Predicted effects of side-chain replacements in a nanobody against a Streptomyces NAD(P)-binding domain-containing protein

The surface covered by the nanobody is a mixed one. Short nonpolar side chains from the target's strands lie beside two neighbouring isoleucines on a helix, and the edges carry both acidic and basic residues. The target is an NAD(P)-binding domain-containing protein from Streptomyces, and the binder is a single-domain antibody of 119 residues. All structures, contacts and outcomes described here were computed by a structure prediction model; none was measured in the laboratory.

Target sequence: MTTVTLLHPGAMGAEVGAQAHRAGTRVLHVPTGRGSASVERARKAGLEAAESLGSALAVSDLVLSICPPHAAEDVAREVLEHAFTGVYVEANAISPDRALRIDAACRERGVVMVDGSIIGAPPPPDRTAPRGST
Starting nanobody sequence: QVQLVESGGGLVQAGGSLRLSCGASGTTDIPLYGGWYRQASGKQRELVASITPDDYAVYADSVKGRFTISRDNAKNTVYLQMNSLKPEDTAVYYCKAIIFEGYKFSSYWGQGTQVTVSS

Modelled complex:
Amino acid sequence: MTTVTLLHPGAMGAEVGAQAHRAGTRVLHVPTGRGSASVERARKAGLEAAESLGSALAVSDLVLSICPPHAAEDVAREVLEHAFTGVYVEANAISPDRALRIDAACRERGVVMVDGSIIGAPPPPDRTAPRGST
Amino acid sequence: QVQLVESGGGLVQAGGSLRLSCGASGTTDIPLYGGWYRQASGKQRELVASITPDDYAVYADSVKGRFTISRDNAKNTVYLQMNSLKPEDTAVYYCKAIIFEGYKFSSYWGQGTQVTVSS
Repeated sequence: MTTVTLLHPGAMGAEVGAQAHRAGTRVLHVPTGRGSASVERARKAGLEAAESLGSALAVSDLVLSICPPHAAEDVAREVLEHAFTGVYVEANAISPDRALRIDAACRERGVVMVDGSIIGAPPPPDRTAPRGST
Repeated sequence: QVQLVESGGGLVQAGGSLRLSCGASGTTDIPLYGGWYRQASGKQRELVASITPDDYAVYADSVKGRFTISRDNAKNTVYLQMNSLKPEDTAVYYCKAIIFEGYKFSSYWGQGTQVTVSS
């Protein structure tokens, strides 16, 4: 069974995580330090709570980074502070410069960064029912 | 069912070369990750080299300049060219692939192939 650490289950992250979970992937999230809305989205998505980032990474084949663009480098740095040597899927809408910095940091640690555009994004919500949540 | 089929291992003298192959069957998608790992007797498995769909490669420091990872998308195969082999390269070599298909992430390992470098 393939295990993925999802960082983090915002609206888009939770939907991508839910689709992967329904398709048969074990999807972990790290609730420590996250708000109640994030934890609830993860629960509704069927994601498995890990005790810590370190414990999630130890059992994961890859990290899926879906977070606000301004957090993308911080998320990568947190992952790279662990002995993670798997695949880092960068699925955020970030500038080329920011993507290059994350890629360089991954290379220094023997981590392969993959452009997350290859996995695609879930379809947008119904256009007649706008959703203003984070 | 996706299967990884490894080949190319064996016994070689120091300074020699081997080419490992890892073919993926049961899928037409290009893996989003292809990698070679090795495990020497009494040691932990370590990453040797990996490659992305855009042909970017990462190497362990111990093999840089001697090993080259590549892929052939038409054959869905990842290669490891190992040149200037040293006795320290003796290990079981494993290939790994991660495939994304139908919203599912699937990770596969080969069974391993022995590489023995004699002095």

Residues are numbered sequentially along each chain. In the starting model, CDR3 of the nanobody made most of the contacts. Its Phe105 lay among target Val4, Ala20, Thr25, Leu62 and Ile119, while its Lys96 formed a salt bridge with target Asp61. CDR2 lay over target Val112, Gly110 and Arg107. Each round below was compared with the working design, meaning the best design up to that point.

Round 1 tested S106P in CDR3. The variant was a much poorer predicted binder, and the starting design was kept. Ser106 had made only slight contact with target Thr2, but it sits between two residues whose backbones hydrogen-bond to the target. The model gave no reliable placement for Pro106, so the contacts cannot explain the loss. Proline's rigidity, which could disturb the loop, is a possible reason.

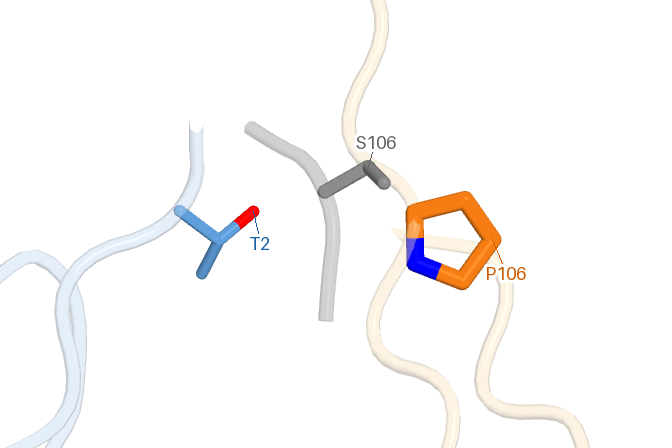
Close-up of S106P with target Thr2, showing the old side chain in gray, the new one in orange and the target residue in blue. Dashes in these pictures mark polar contacts in a single prediction; the text goes by what most predictions agree on, which may be fewer bonds.

Round 2 combined Y56D in CDR2 with S106L in CDR3. Predicted binding was reduced, and neither replacement was carried forward. Tyr56 had packed against target Arg107. Asp56 formed a salt bridge with that arginine but also came close to target Asp103, and repulsion between the two acids may have offset the gain. Leu106 still only grazed Thr2, although binder Phe105 now packed there too. The two effects cannot be separated.

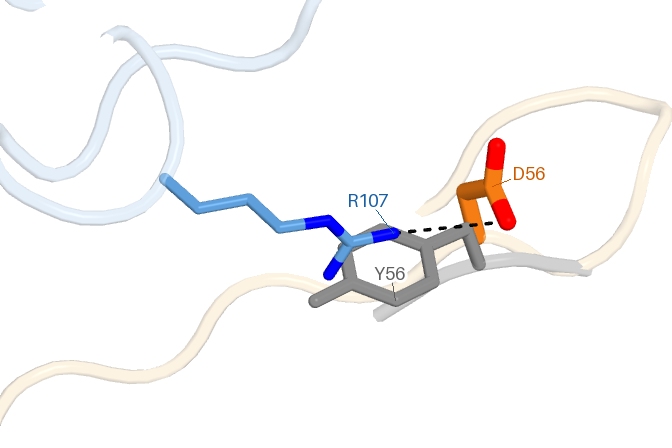
Close-up of Y56D with target Arg107.

Round 3 was a single replacement, F105I, in CDR3. It was predicted to bind much worse, so Phe105 stayed. The phenylalanine had filled a largely nonpolar site formed by target Val4, Ala20, Leu62 and Ile119, with Thr2 and Thr25 held by hydrogen bonds from its backbone. Isoleucine is also nonpolar but is smaller and lacks the aromatic ring, which may leave the site poorly filled. No dependable pose was available to test that idea.

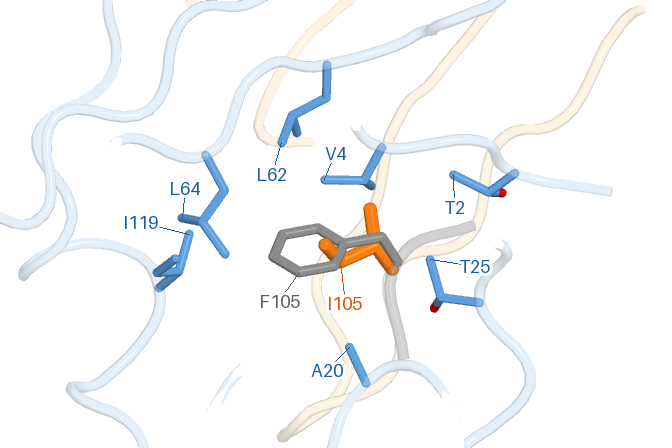
Close-up of F105I with target Thr2, Val4, Ala20, Thr25, Leu62, Leu64 and Ile119.

Round 4 joined Y56W in CDR2 to S106H in CDR3. This pair was also a much poorer predicted binder, and the working design did not change. Tyr56 had packed on target Arg107 and Ser106 had lightly met Thr2. Neither new side chain could be placed with confidence, so the model offers no contact-based explanation and does not show which replacement mattered more.

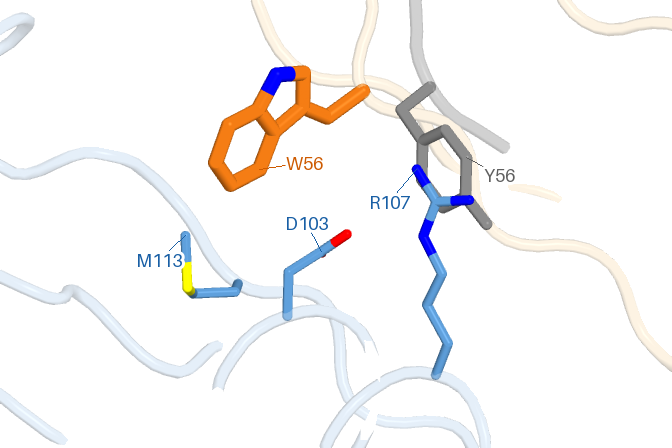
Close-up of Y56W with target Asp103, Arg107 and Met113.

Round 5 paired Y56E in CDR2 with I98Y in CDR3. Predicted binding was essentially unchanged, and the pair was not adopted. Tyr98 kept the contact of Ile98 with target Asp61 and added Leu62 and Val87. Against that, Glu56 lost the packing on Arg107 and sat near the like-charged Asp103. Elsewhere, binder Thr52 and Val58 lost packing on Val112 and Gly110 respectively, and the salt bridge from Lys96 to Asp61 disappeared. These gains and losses may roughly have cancelled.

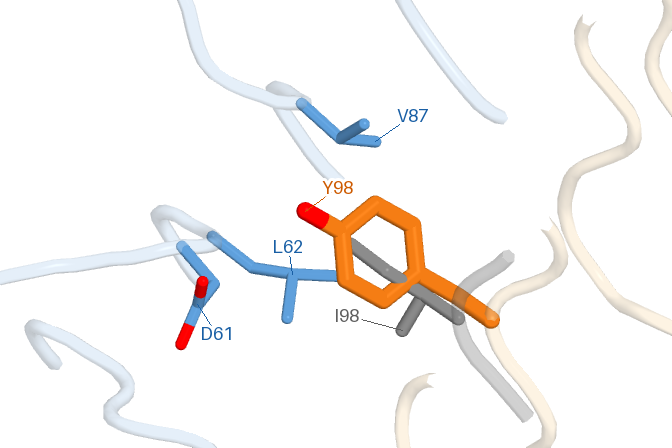
Close-up of I98Y with target Asp61, Leu62 and Val87.

Round 6 made one replacement in CDR3, F100M. The outcome was level with the working design, which was retained. Phe100 had packed on target Ile119, and Met100 reached both Ile118 and Ile119. Binder Leu32 and Tyr103 also gained contacts, with Val114 and Val16, while Lys104 lost Gly24 and Ser107 lost its packing on Thr2. Methionine is another sizeable nonpolar side chain, which probably explains why it was tolerated beside the isoleucines.

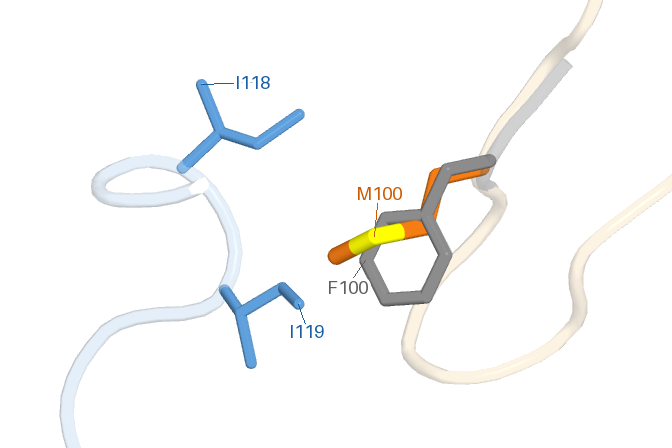
Close-up of F100M with target Ile118 and Ile119.

Round 7 brought together F100R and S106E, both in CDR3. The variant was predicted to bind worse, and both replacements were dropped. The side chain of Arg100 hydrogen-bonded to the backbone of target Gly120 and packed there, but the former contact with Ile119 was gone. Glu106 touched Thr2 only lightly, as serine had. A charged group is less suited than a nonpolar one to the isoleucine patch, a likely contributor, though Glu106 may share the blame.

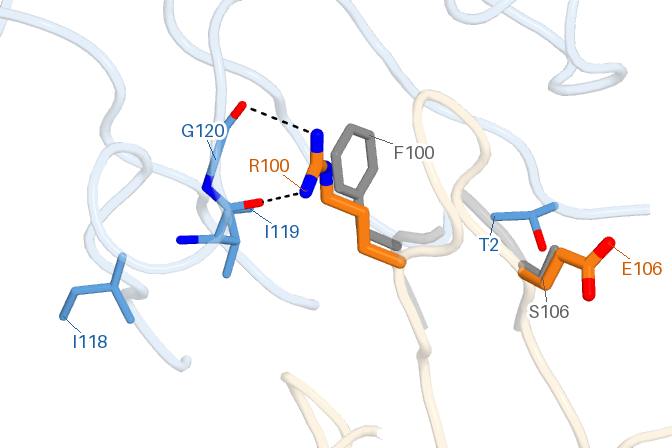
Close-up of F100R and S106E with target Thr2, Ile118, Ile119 and Gly120.

Round 8 changed I98H and F105L together in CDR3. Predicted binding fell sharply, leaving the starting design in place. Ile98 had packed on target Asp61, and Phe105 had occupied its nonpolar site. Neither replacement was modelled in a trustworthy position. As with isoleucine, leucine at 105 gives up the aromatic ring, but His98 changed at the same time, so the loss cannot be assigned.

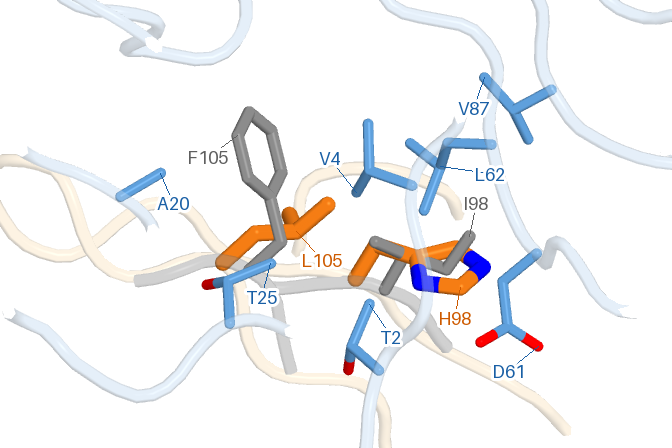
Close-up of F105L and I98H with target Thr2, Val4, Ala20, Thr25, Asp61, Leu62 and Val87.

Round 9 combined V58A in CDR2 with S107A in CDR3. The pair was predicted to bind better, and both replacements entered the working design. Ala58 lost the lasting contacts that Val58 had made with target Gly110 and Val112. Ala107 kept the backbone hydrogen bond to Thr2, which does not depend on the side chain, and packed on Asp61. Binder Ser50 now met Val112, Pro53 met Ile118, and Tyr56 hydrogen-bonded to Asp103, while Thr52 lost Val112 and Lys96 lost its salt bridge with Asp61. The smaller side chains may have let neighbouring residues settle closer, but the share of each is unknown.

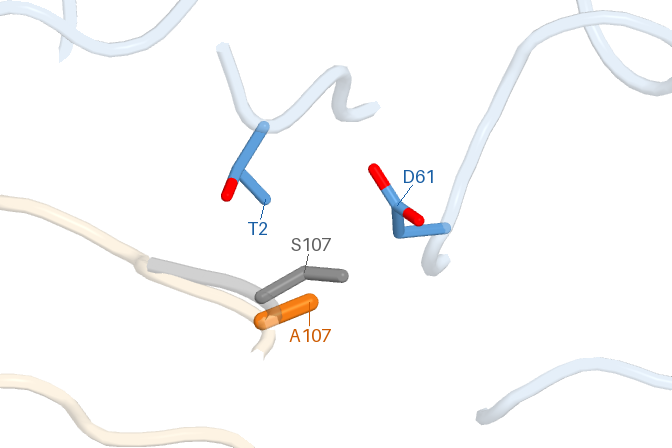
Close-up of S107A with target Thr2 and Asp61.

Round 10 tested T52N alone in CDR2, on the design now carrying Ala58 and Ala107. Predicted binding improved again, and Asn52 was carried forward. Thr52 had only brushed target Met113 and Val114. Asn52 packed on Val112, and its side chain hydrogen-bonded to the backbone of Met113. Ala58 also gained packing on Gly110, Val111 and Val112, although Tyr56 lost its contacts with Asp103 and its hydrogen bond to Arg107. Asparagine's polar amide probably suits the exposed backbone of this strand.

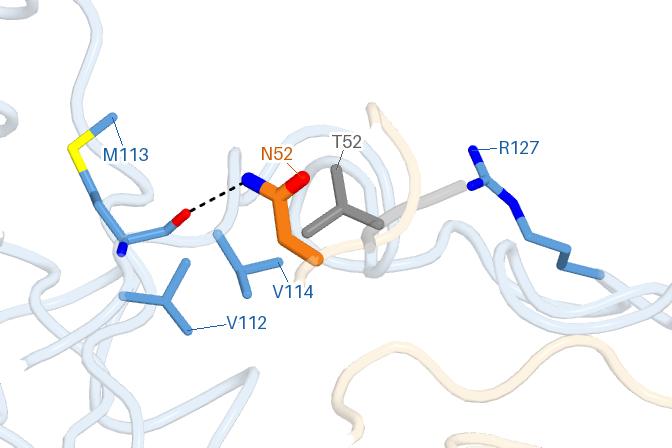
Close-up of T52N with target Val112, Met113, Val114 and Arg127.

Round 11 paired Y56R in CDR2 with Y103F in CDR3. It was a better predicted binder than the working design, and both replacements were kept. Tyr56 had made only a slight contact with target Val112, whereas Arg56 formed a salt bridge with Asp103, despite lying near the like-charged Arg107. Phe103 kept the packing on Gln19 but lost Pro130. The new charge pairing is a plausible source of the gain, though the pair was not split to test this.

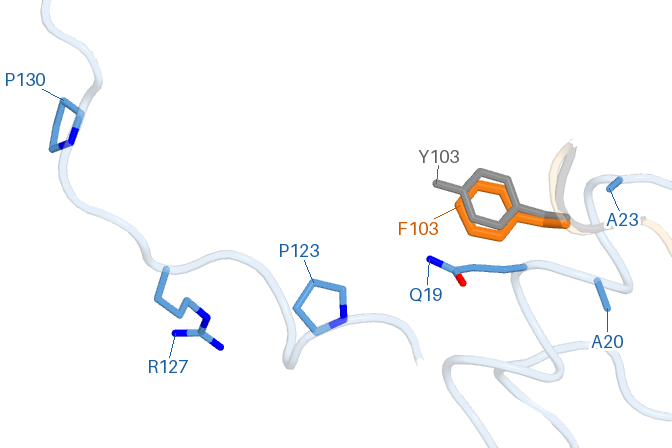
Close-up of Y103F with target Gln19, Ala20, Ala23, Pro123, Arg127 and Pro130.

Round 12 joined L32W in CDR1 to S106E in CDR3. Predicted binding was reduced, and the working design stood. Leu32 had lightly touched target Val87, Val114, Ile118 and Ile119, but Trp32 held no lasting contact, perhaps because it was too bulky for the space. Ile98 gained Val87 and Phe103 gained Val16. In exchange, Ala58 lost Val112, Lys104 lost Gly24, and Phe105 lost its backbone hydrogen bond to Thr25. Glu106 again met Thr2 only lightly.

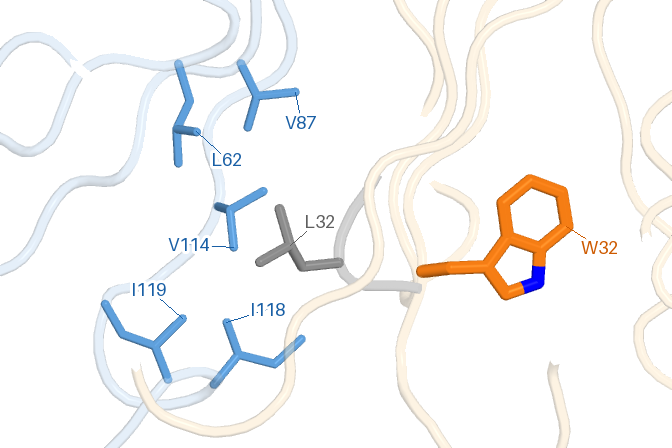
Close-up of L32W with target Leu62, Val87, Val114, Ile118 and Ile119.

Round 13 changed two CDR2 positions, P53F and R56Y. The variant was predicted to bind much worse, so Pro53 and Arg56 remained. Phe53 still packed on target Ile118, as proline had. Tyr56 gave up the salt bridge with Asp103 and only skimmed Asp103, Arg107 and Val112. Binder Asp54 also came near the like-charged Asp115. Losing a favourable charge pair and gaining an unfavourable one may both have contributed, but the two replacements were not separated.

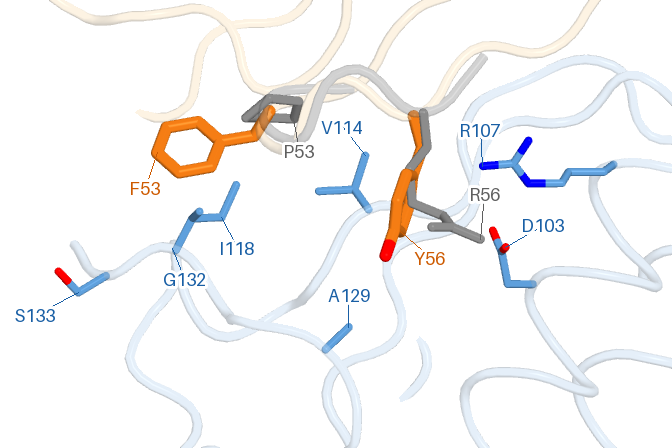
Close-up of R56Y and P53F with target Asp103, Arg107, Val114, Ile118, Ala129, Gly132 and Ser133.

Round 14 returned to position 100 in CDR3 with F100Y. It made no clear difference to predicted binding, and phenylalanine was retained. Tyr100 packed on target Ile119 just as Phe100 had. The two side chains are similar in size and both aromatic, which fits the flat result.

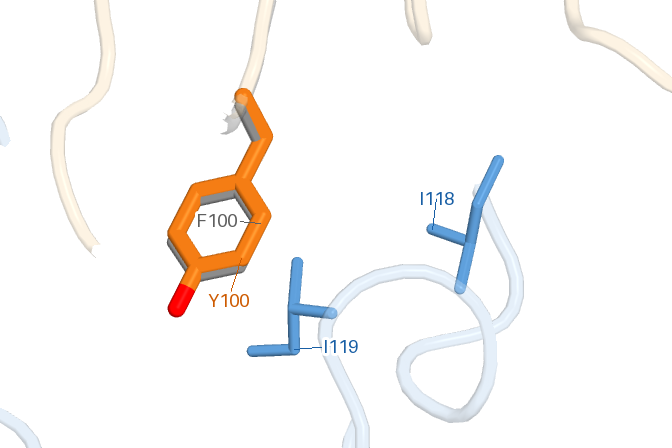
Close-up of F100Y with target Ile118 and Ile119.

Round 15 combined I98V with F105N in CDR3. The pair was a much poorer predicted binder and was not carried forward. Phe105 had packed among target Val4, Ala20, Thr25, Leu62, Leu64 and Ile119, and Ile98 had lain on Asp61. The model could not place either new side chain reliably. Polar asparagine is a poor match for a mostly nonpolar site, which is the likelier problem, since valine closely resembles isoleucine.

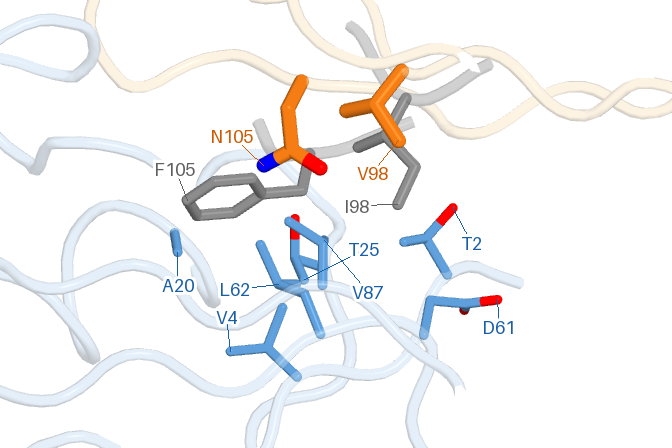
Close-up of F105N and I98V, with the variant laid onto the earlier design's pose, and target Thr2, Val4, Ala20, Thr25, Asp61, Leu62 and Val87.

Round 16 paired S50F with Y59G, both in CDR2. Predicted binding dropped by a large margin, and the working design was unchanged. Phe50 still packed on target Val112, as Ser50 had, while Gly59 lost the slight contact of Tyr59 with Gly110. Asn52 lost both its packing on Val112 and its hydrogen bond to the Met113 backbone, and Leu47 lost Thr85. The bulk of Phe50 may have displaced these neighbours, although Gly59 could also have played a part.

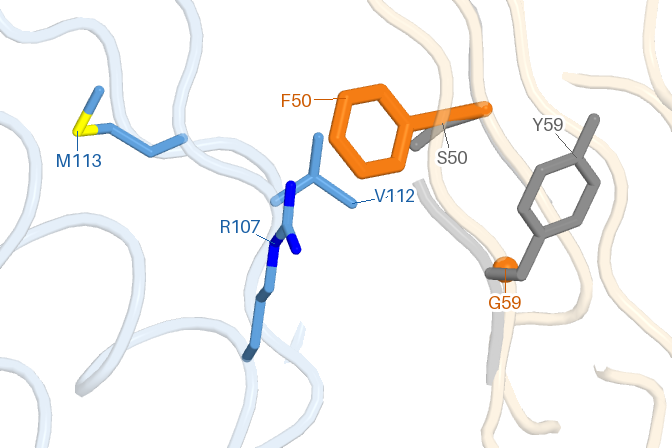
Close-up of S50F and Y59G, with the old binder laid onto the new pose, and target Arg107, Val112 and Met113.

Round 17 tested A57D and Y59L together in CDR2. Predicted binding was about the same, and neither was adopted. Ala57 had barely met target Arg107, whereas Asp57 formed a salt bridge with it and a backbone hydrogen bond. Leu59 kept the light contact with Gly110. The contacts do not show why the added salt bridge brought no predicted benefit.

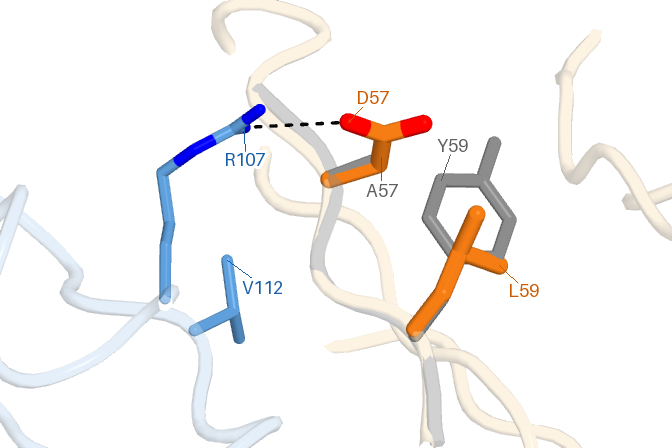
Close-up of A57D and Y59L with target Arg107 and Val112.

Round 18 combined I51A in CDR2 with S106H in CDR3. The result was a much poorer predicted binder, and both replacements were rejected. Ala51 touched target Val112 as lightly as Ile51 had, and His106 still only met the edge of Thr2. However, Ser50 and Ala58 lost their packing on Val112, and Phe105 lost Ala20 while gaining Thr2. Removing bulk at position 51 may have weakened support for its neighbours, but His106 cannot be excluded as a cause.

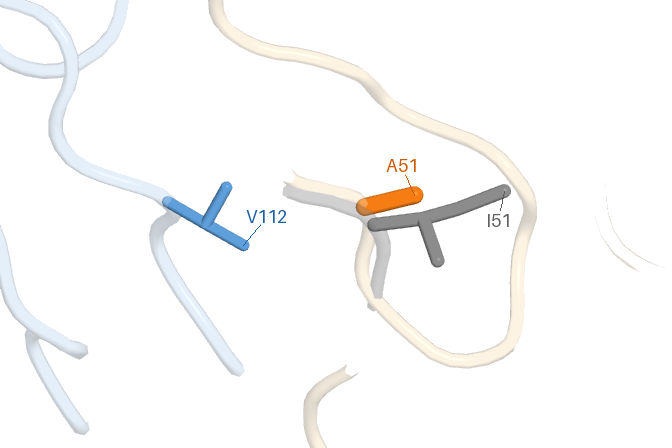
Close-up of I51A with target Val112.

The best design overall was therefore the one reached in round 11, which carries T52N, Y56R, V58A, Y103F and S107A. It was predicted to bind much better than the starting nanobody, with a confidently modelled interface.

Final nanobody sequence: QVQLVESGGGLVQAGGSLRLSCGASGTTDIPLYGGWYRQASGKQRELVASINPDDRAAYADSVKGRFTISRDNAKNTVYLQMNSLKPEDTAVYYCKAIIFEGFKFSAYWGQGTQVTVSS

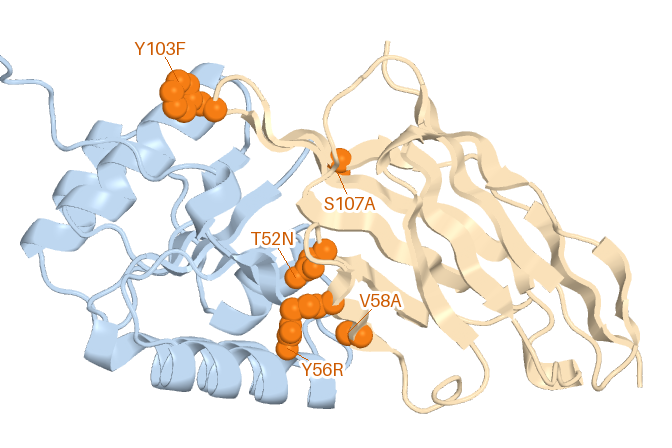
The whole final complex, with the target in pale blue, the binder in pale orange and the side chains that differ from the start as orange spheres.

Taken together, the predictions favor a binder that matches this target's nonpolar centre and its charged edges separately. Position 105 appears to need phenylalanine for the site around Val4, Ala20, Leu62 and Ile119: isoleucine alone was much worse, and leucine and asparagine also fared badly, though each came with a change at 98. Position 100, facing Ile119, accepts phenylalanine, tyrosine or methionine, while arginine is best avoided, with the caution that it was tested beside Glu106. Over the strand at Val112 and Met113, asparagine at 52 is the clearest gain, because it was tested alone. Small residues at 50 and 58 seem to suit the same area, although the evidence for both comes from paired replacements. At position 56, arginine is favored opposite Asp103, and acidic residues there risk repulsion. Lys96 offers a matching positive charge for Asp61. A backbone hydrogen bond to Thr2 is kept with alanine at 107. Position 106 is best left as serine: proline alone was much worse, and no pair containing leucine, histidine or glutamate there improved predicted binding.